# Designing an antibody against an McjB C-terminal domain protein

The target is a microcin J25-processing protein McjB C-terminal domain-containing protein from unclassified Bacteroidota.

Target sequence: MKYAIYKVFKVSPLERNFFFNAFFTSFFIRIKLIFVPFSKYSKKIGTLNVLPEKTIDFDEVLVANIKQAIRRSVKYSLWRNKCLEQSVTAKKMLQKRNVSSTIYFGVRKNDDKLEAHAWVKIGDTFVIGEKNHDAFTVVAFYT

Starting antibody Fv, with heavy (HC) and light (LC) chains each numbered sequentially: VH: QVQLQQSGPELVRPGVSVKISCKGSGYTFAYYYIHWVKQSHAESLEWIGVIYPGNGKTNYNQKFKDKATMTVDISSSTAYLELARLTSEDSAIYYCARSISSNLPFEYWGQGTLVTVSS VL: DIVMTQTPKFLLVSAGDKVTITCKASQSVGILLTWYQQKPGQSPKLLIYYAYNRYAGVPDRFTGSGYGTDFTFTISTVQAEDLAVYFCQQGFSGPQTFGGGTKVEIK

Modelled complex:
Amino acid sequence: MKYAIYKVFKVSPLERNFFFNAFFTSFFIRIKLIFVPFSKYSKKIGTLNVLPEKTIDFDEVLVANIKQAIRRSVKYSLWRNKCLEQSVTAKKMLQKRNVSSTIYFGVRKNDDKLEAHAWVKIGDTFVIGEKNHDAFTVVAFYT
Amino acid sequence: QVQLQQSGPELVRPGVSVKISCKGSGYTFAYYYIHWVKQSHAESLEWIGVIYPGNGKTNYNQKFKDKATMTVDISSSTAYLELARLTSEDSAIYYCARSISSNLPFEYWGQGTLVTVSS
Amino acid sequence: DIVMTQTPKFLLVSAGDKVTITCKASQSVGILLTWYQQKPGQSPKLLIYYAYNRYAGVPDRFTGSGYGTDFTFTISTVQAEDLAVYFCQQGFSGPQTFGGGTKVEIK
Repeated sequence: MKYAIYKVFKVSPLERNFFFNAFFTSFFIRIKLIFVPFSKYSKKIGTLNVLPEKTIDFDEVLVANIKQAIRRSVKYSLWRNKCLEQSVTAKKMLQKRNVSSTIYFGVRKNDDKLEAHAWVKIGDTFVIGEKNHDAFTVVAFYT
Repeated sequence: QVQLQQSGPELVRPGVSVKISCKGSGYTFAYYYIHWVKQSHAESLEWIGVIYPGNGKTNYNQKFKDKATMTVDISSSTAYLELARLTSEDSAIYYCARSISSNLPFEYWGQGTLVTVSS
Repeated sequence: DIVMTQTPKFLLVSAGDKVTITCKASQSVGILLTWYQQKPGQSPKLLIYYAYNRYAGVPDRFTGSGYGTDFTFTISTVQAEDLAVYFCQQGFSGPQTFGGGTKVEIK
């Protein structure tokens, strides 16, 4: 923990602020996912099954900072922080900054097991979860 | 503006192959699925298949697996449908269409390409 | 393959009439049902997706409902520009399949 804190203070103040935002946001999201039924919590994520607008102005530096902050926060999380938690974290961080985004939830069947994946886009740009998203069938999305 | 611009009409003889193009513009071509749809008459739409330009992966309707080949050229933002060994039953309008995911609705459609196979 | 049975095949109506089109799937498709409009000489256009959701720019006279196997598309007060063929489509299971279409004509 001291070693992790030391590394965080070696980055710029901006990168450090994004890291702590992602770190604590993912923690509170994990708590909400345990204690709050998803049907109630999902209403705070966005509007169900509304297709996104095709053109969204956004700061690419902001998106890069969010992606990096979430990646770093996963290294130090003591809680479950998988594609679902990371995607909801990204969605919340973007909402806080008034950037419109869409979170997608997909499933696939793999050797009689259902696998789930979540990813987030701003317009054409992936923020979280791009890897292998094309192998999943979208069952819900929130804008 | 998102646009899908298809190649012009084809009039061909039986046994010949034809290759239809669909050029996408106004968006990031690699990140959106391209579907192909056959319309034999006003009340007959058939899904041929889908290709993801980002990795070139395809999923075909088995009905068309020996007839149709879908490819993409990322550098030109163009999808292609090749129809092999044409017969009169292949005469139709062929559409390309774009979707965000393979199972999401087709938001944008090309203008269609008429293929006529003369006997 | 999932068969989409669309009824009726033809409707001749007056402007202002209510139009109702049904689409029945041979197996459940959940809410993964889409409605398209194809005006004469044009490509299909997306109207309603995921059974209920109106695409951006689609007038509110167009509505959809249903779940599983039985779906309904409604034009509350049909207008002259609504002359078209309407198609349902399931996106649940490959191959994706379309209904046989409903031609709507205005007197």

All structures and binding changes here are computed predictions, not measurements.

## The heavy-chain loops and their neighbors

Problem: HC Y33, in CDR-H1, packs against target D134 and hydrogen-bonds to its backbone. What does HC Y33F do?

Solution: The mutant is expected to be a stronger binder and becomes the current lead. The ring still rests on target D134, but the hydrogen bond is gone. The contacts do not explain the gain; perhaps the hydroxyl costs more to strip of water than its bond repays.

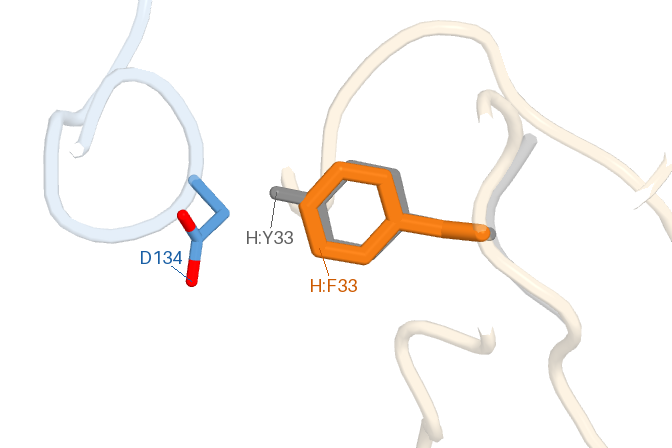
HC Y33F beside target D134, with the old side chain gray, the new one orange and target residues blue. Here and below, any dashes link polar atoms that lie close in one sampled model; only those that persist from model to model count as bonds in the text.

Problem: HC Y27 grazes target D124, HC Y108 packs against target K54, and LC L32 brushes target V138. How does HC Y27F/Y108L with LC L32I fare?

Solution: It ranks lower than the current lead and is dropped. HC F27 and LC I32 remain marginal, while HC L108 leaves target K54. HC Y31 gains packing on target D124, but other binder residues lose contacts with target L51, G123 and V138. That loosening may explain the decline.

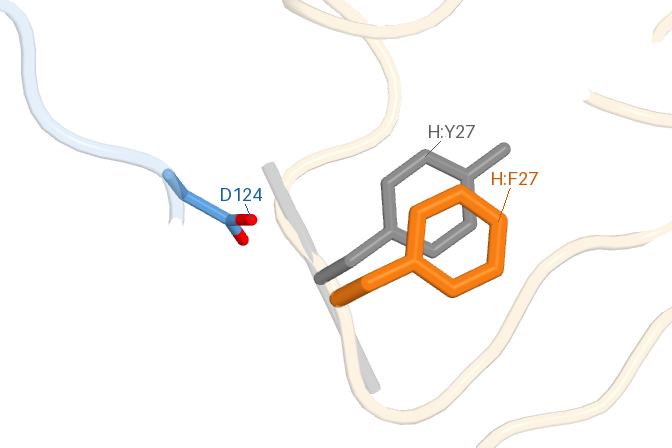
HC Y27F near target D124.

Problem: HC P105, in CDR-H3, only skims target L51. Can it be exchanged through HC P105E?

Solution: The change is expected to hurt greatly and is discarded. No reliable binding arrangement emerges. Proline may shape the loop, and a charge probably suits this greasy neighborhood poorly.

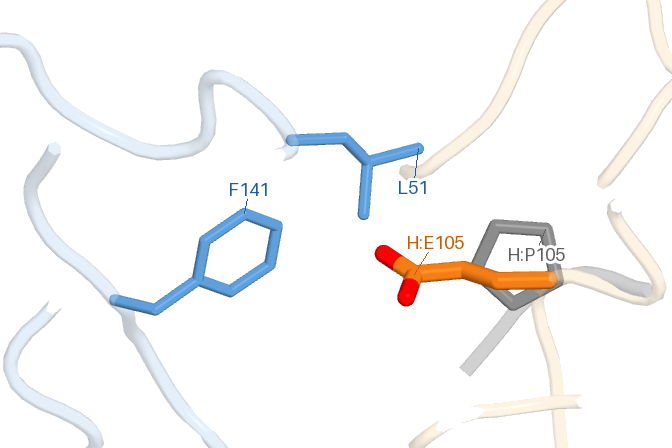
HC P105E, overlaid on the earlier design's pose, near target L51 and F141.

Problem: HC Y31 packs against target F126. HC Y32 hydrogen-bonds to target D124 and the G123 backbone, while HC R98 has no lasting contact. What follows from HC Y31F/Y32W/R98V?

Solution: The mutant ranks about level, so the current lead stays. HC F31 keeps its packing. HC W32 retains a bond to target D124 and reaches target K54, but loses the backbone bond, and HC T28 stops packing on target D124. Gains and losses may cancel.

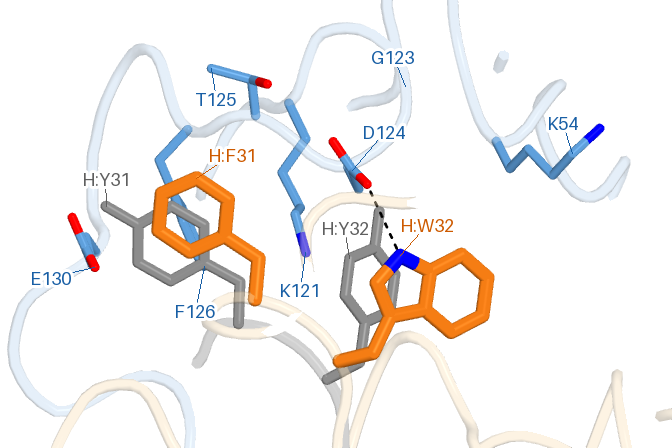
HC Y31F/Y32W among target K54, K121, D124 and F126.

Problem: Neither HC A30 in CDR-H1 nor LC G91 in CDR-L3 steadily touches the target. Does HC A30R with LC G91S matter?

Solution: The pair outperforms in silico and is carried forward. Neither new residue makes a steady contact, so the cause is unclear. Effects on loop shape or long-range charge are possible.

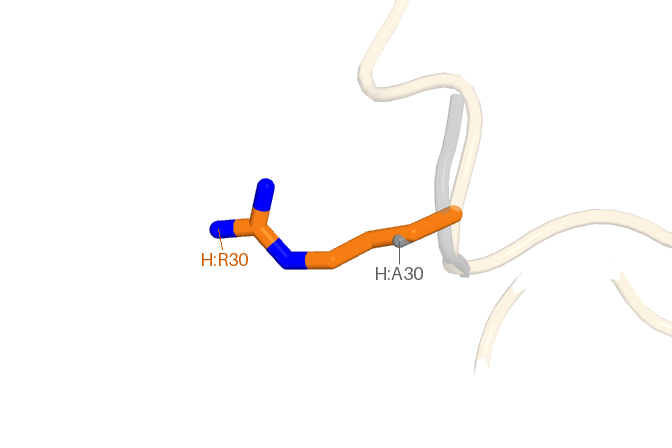
HC A30R, with no target residue close enough to draw.

Problem: HC Y52 hydrogen-bonds to target H133 and packs on it and target D134. In CDR-H3, HC N103 touches target T137 and bonds to the V138 backbone, while HC L104 packs against target V138 and F141. What about HC Y52T/N103H/L104W?

Solution: This mutant is expected to be a much weaker binder and is set aside. It has no trustworthy modelled complex. Larger rings may crowd the target strand while threonine withdraws packing, but the blame cannot be divided.

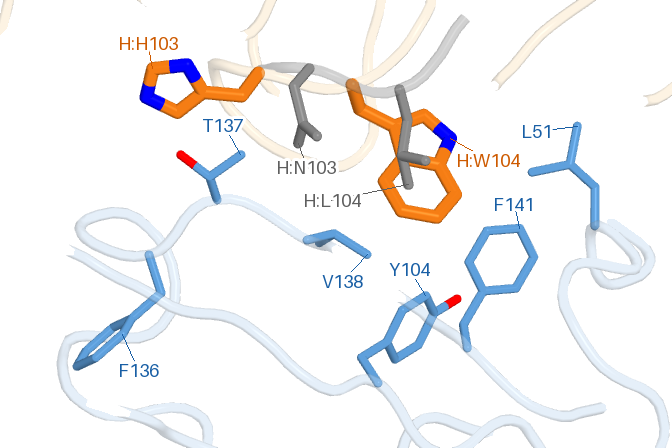
HC N103H/L104W near target T137, V138 and F141.

## Around target residues 132–141

Problem: LC I31, in CDR-L1, lightly touches target N49. What does LC I31Y bring?

Solution: The ranking hardly moves, and the change is not kept. Tyrosine reaches the target V139 backbone with a hydrogen bond, which apparently adds little alone.

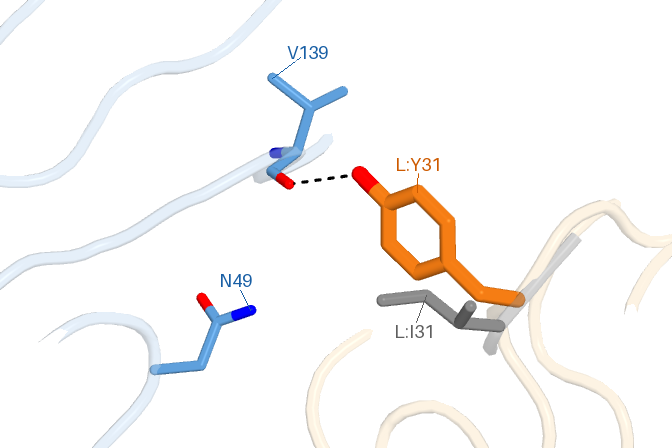
LC I31Y near target N49 and V139.

Problem: HC Y52, in CDR-H2, lies against target H133 and D134, and LC Y55, in CDR-L2, packs on target L51. How does HC Y52K with LC Y55A compare?

Solution: It underperforms badly in silico, leaving the current lead in place. HC K52 bonds to target H133 and forms a salt bridge with target D134, while LC A55 loses contact. The new charge pair probably cannot make up for removing two packing rings.

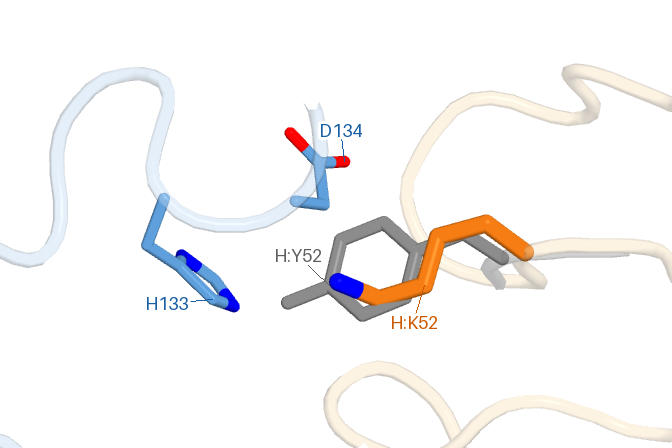
HC Y52K beside target H133 and D134.

Problem: HC N55, in CDR-H2, hydrogen-bonds to target D134. HC S101, in CDR-H3, grazes target F136 and V138, and LC I31 skims target N49. What happens with HC N55K/S101N and LC I31Y?

Solution: The mutant ranks higher and becomes the current lead. HC K55 bonds to target N132 and salt-bridges target D134, as HC K57 now also does. HC N101 bonds to the target F136 backbone and packs on target V138, and LC Y31 bonds to the target V139 backbone. HC Y52 lets go of target H133. Since LC I31Y was neutral alone, the HC changes likely contribute, plausibly by matching the acid and the exposed backbone.

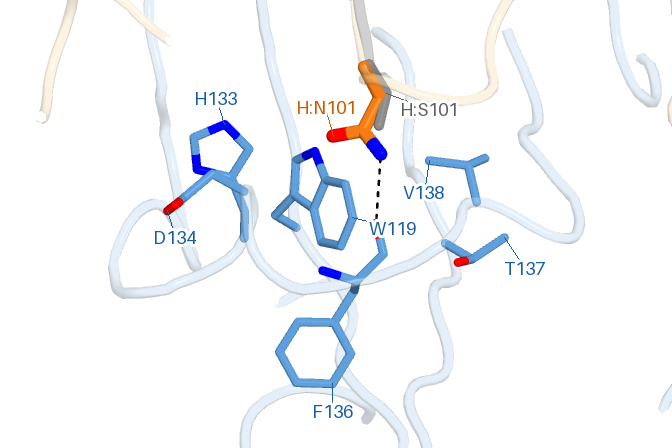
HC S101N near target D134, F136, T137 and V138.

Problem: HC K55 pairs with target D134 and bonds to target N132. What is the effect of HC K55Y?

Solution: A much weaker binder is expected, so lysine stays. Tyrosine packs on target D134 but makes neither polar interaction, and the backbone bonds from HC N101 and LC Y31 also vanish. The positive charge appears to help seat the wider interface.

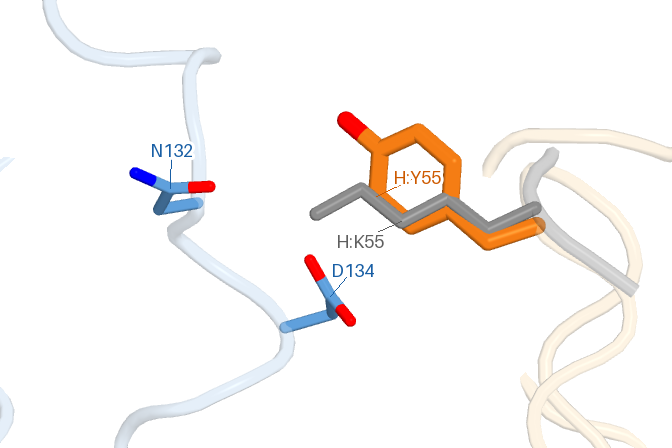
HC K55Y beside target N132 and D134.

## Contacts across both chains

Problem: HC Y32 bonds to target D124, and HC P105 skims target L51. LC Y50, in CDR-L2, packs against target N49 and F141 and bonds to the V138 backbone. How does HC Y32L/P105Q with LC Y50H do?

Solution: It ranks far lower and is dropped, with no dependable bound structure. As with HC P105E, losing proline may disturb CDR-H3, though either tyrosine replacement could also be responsible.

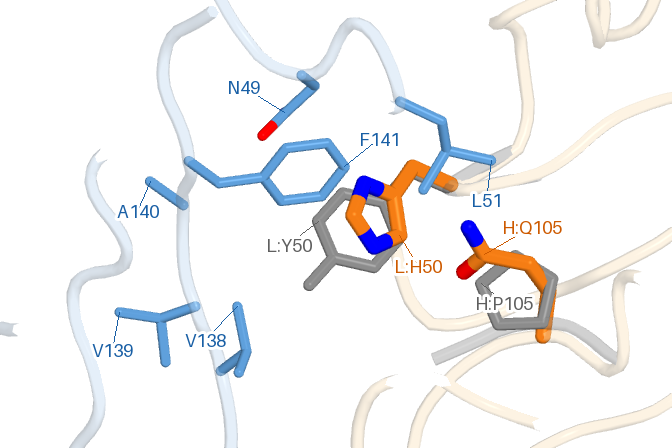
LC Y50H and HC P105Q, overlaid on the earlier design's pose, near target N49, L51, V138 and F141.

Problem: HC T28, in CDR-H1, packs on target D124 and bonds to it through both backbone and side chain. What does HC T28N do?

Solution: It is expected to make little difference, and threonine stays. Asparagine keeps the packing and backbone bond, suggesting that the side-chain bond is dispensable.

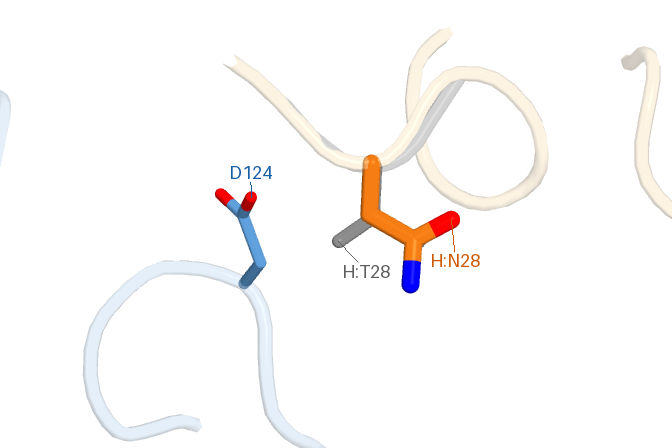
HC T28N beside target D124.

Problem: LC Y31 bonds to the target V139 backbone, LC L32 brushes target T137 and V138, and LC Y50 contacts target N49, V138 and F141. Where does LC Y31G/L32V/Y50W land?

Solution: It roughly ties with the current lead and is not adopted. LC G31 and V32 make no steady contact, and LC W50 trades a hydrogen bond for packing on target V138 and V139. HC R30 and Y31 gain polar contacts with target E130, and HC N101 with the target V138 backbone. These additions may offset the losses.

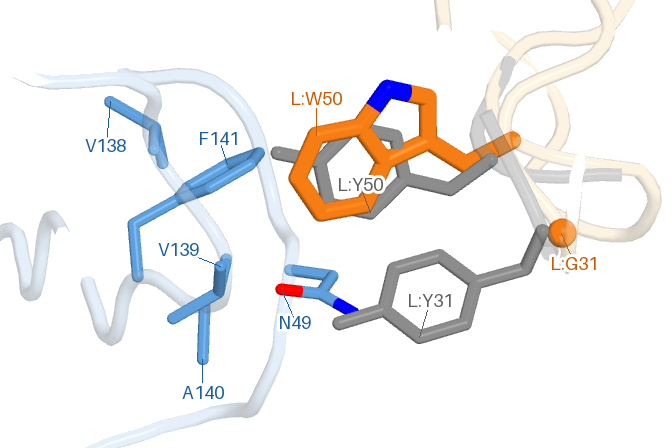
LC Y31G/Y50W near target N49, V138, V139 and F141.

Problem: HC Y31 packs against target F126 and E130. What does removing its hydroxyl through HC Y31F do?

Solution: Predicted binding is about the same, so the current lead stands. Both contacts persist, suggesting that the ring does the work.

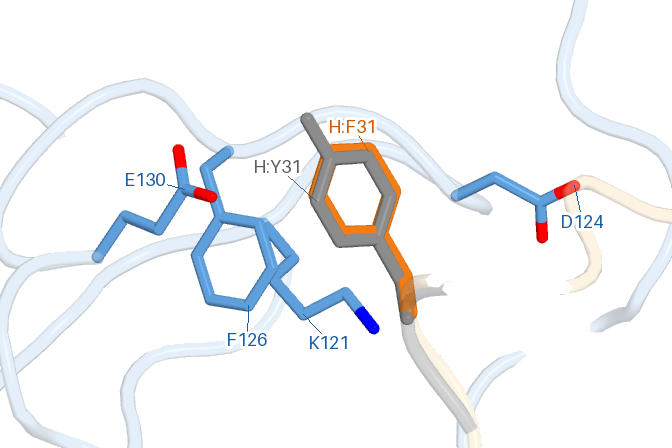
HC Y31F near target F126 and E130.

Problem: HC F33 packs on target D134, while HC K55 salt-bridges it and bonds to target N132. What if HC F33Y/K55N restores the starting residues?

Solution: The reversal is expected to hurt greatly and is discarded. HC Y33 still packs, but HC N55 only grazes target D134, and LC Y31 loses its backbone bond. Together with HC K55Y, this points to the lost lysine, although the restored hydroxyl may contribute.

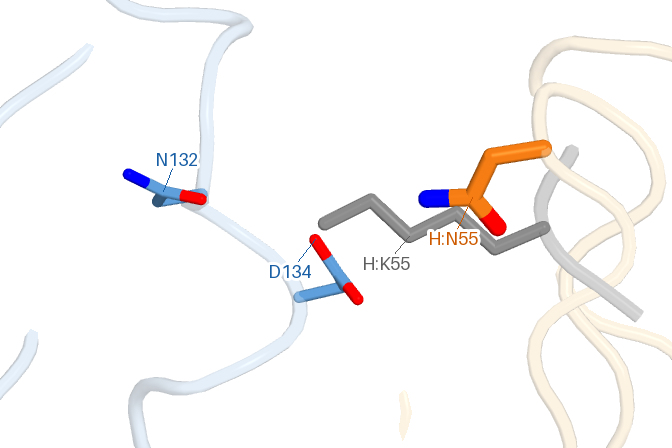
HC K55N near target N132 and D134.

Problem: HC N103 packs on target T137 and V138 and bonds to the latter's backbone. How does HC N103E fare?

Solution: It underperforms in silico, so asparagine stays. Glutamate keeps those contacts, while HC Y31 gains a bond to target E130 and HC Y108 packs on target K54. The contacts leave the decline unexplained; partly burying a charge may be costly.

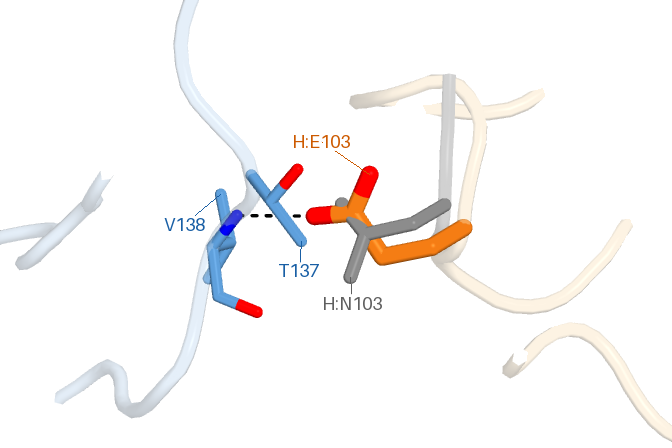
HC N103E beside target T137 and V138.

## What this target wants from a binder

The best design carries HC A30R/Y33F/N55K/S101N and LC I31Y/G91S. It ranks far above the start, and its interface is predicted with confidence.

Final sequence: VH: QVQLQQSGPELVRPGVSVKISCKGSGYTFRYYFIHWVKQSHAESLEWIGVIYPGKGKTNYNQKFKDKATMTVDISSSTAYLELARLTSEDSAIYYCARSINSNLPFEYWGQGTLVTVSS VL: DIVMTQTPKFLLVSAGDKVTITCKASQSVGYLLTWYQQKPGQSPKLLIYYAYNRYAGVPDRFTGSGYGTDFTFTISTVQAEDLAVYFCQQSFSGPQTFGGGTKVEIK

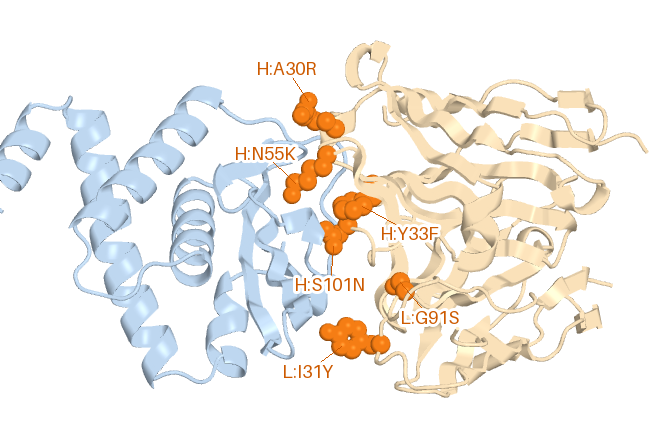
The final complex, with the target pale blue, the binder pale orange and side chains changed from the start as orange spheres.

The predictions favor surrounding target D134 with positive charge from HC K55 and K57 and rings from HC F33 and Y52. Along target residues 136–139, they favor neutral hydrogen-bonding partners for the backbone, notably HC N101 and N103.

The modelled interface also rests on nonpolar and aromatic packing: HC I100 on target P52 and Y104, HC L104 and LC Y50 on target F141, and LC Y49 and Y55 on target L51. HC T28 and Y32 hold target D124. Similar large rings appear tolerated at HC 31, HC 32 and LC 50.

The predictions argue against replacing HC K55 or P105, placing an acid at HC 103, or removing several packing rings together. An extra hydrogen bond or salt bridge does not by itself ensure better predicted binding.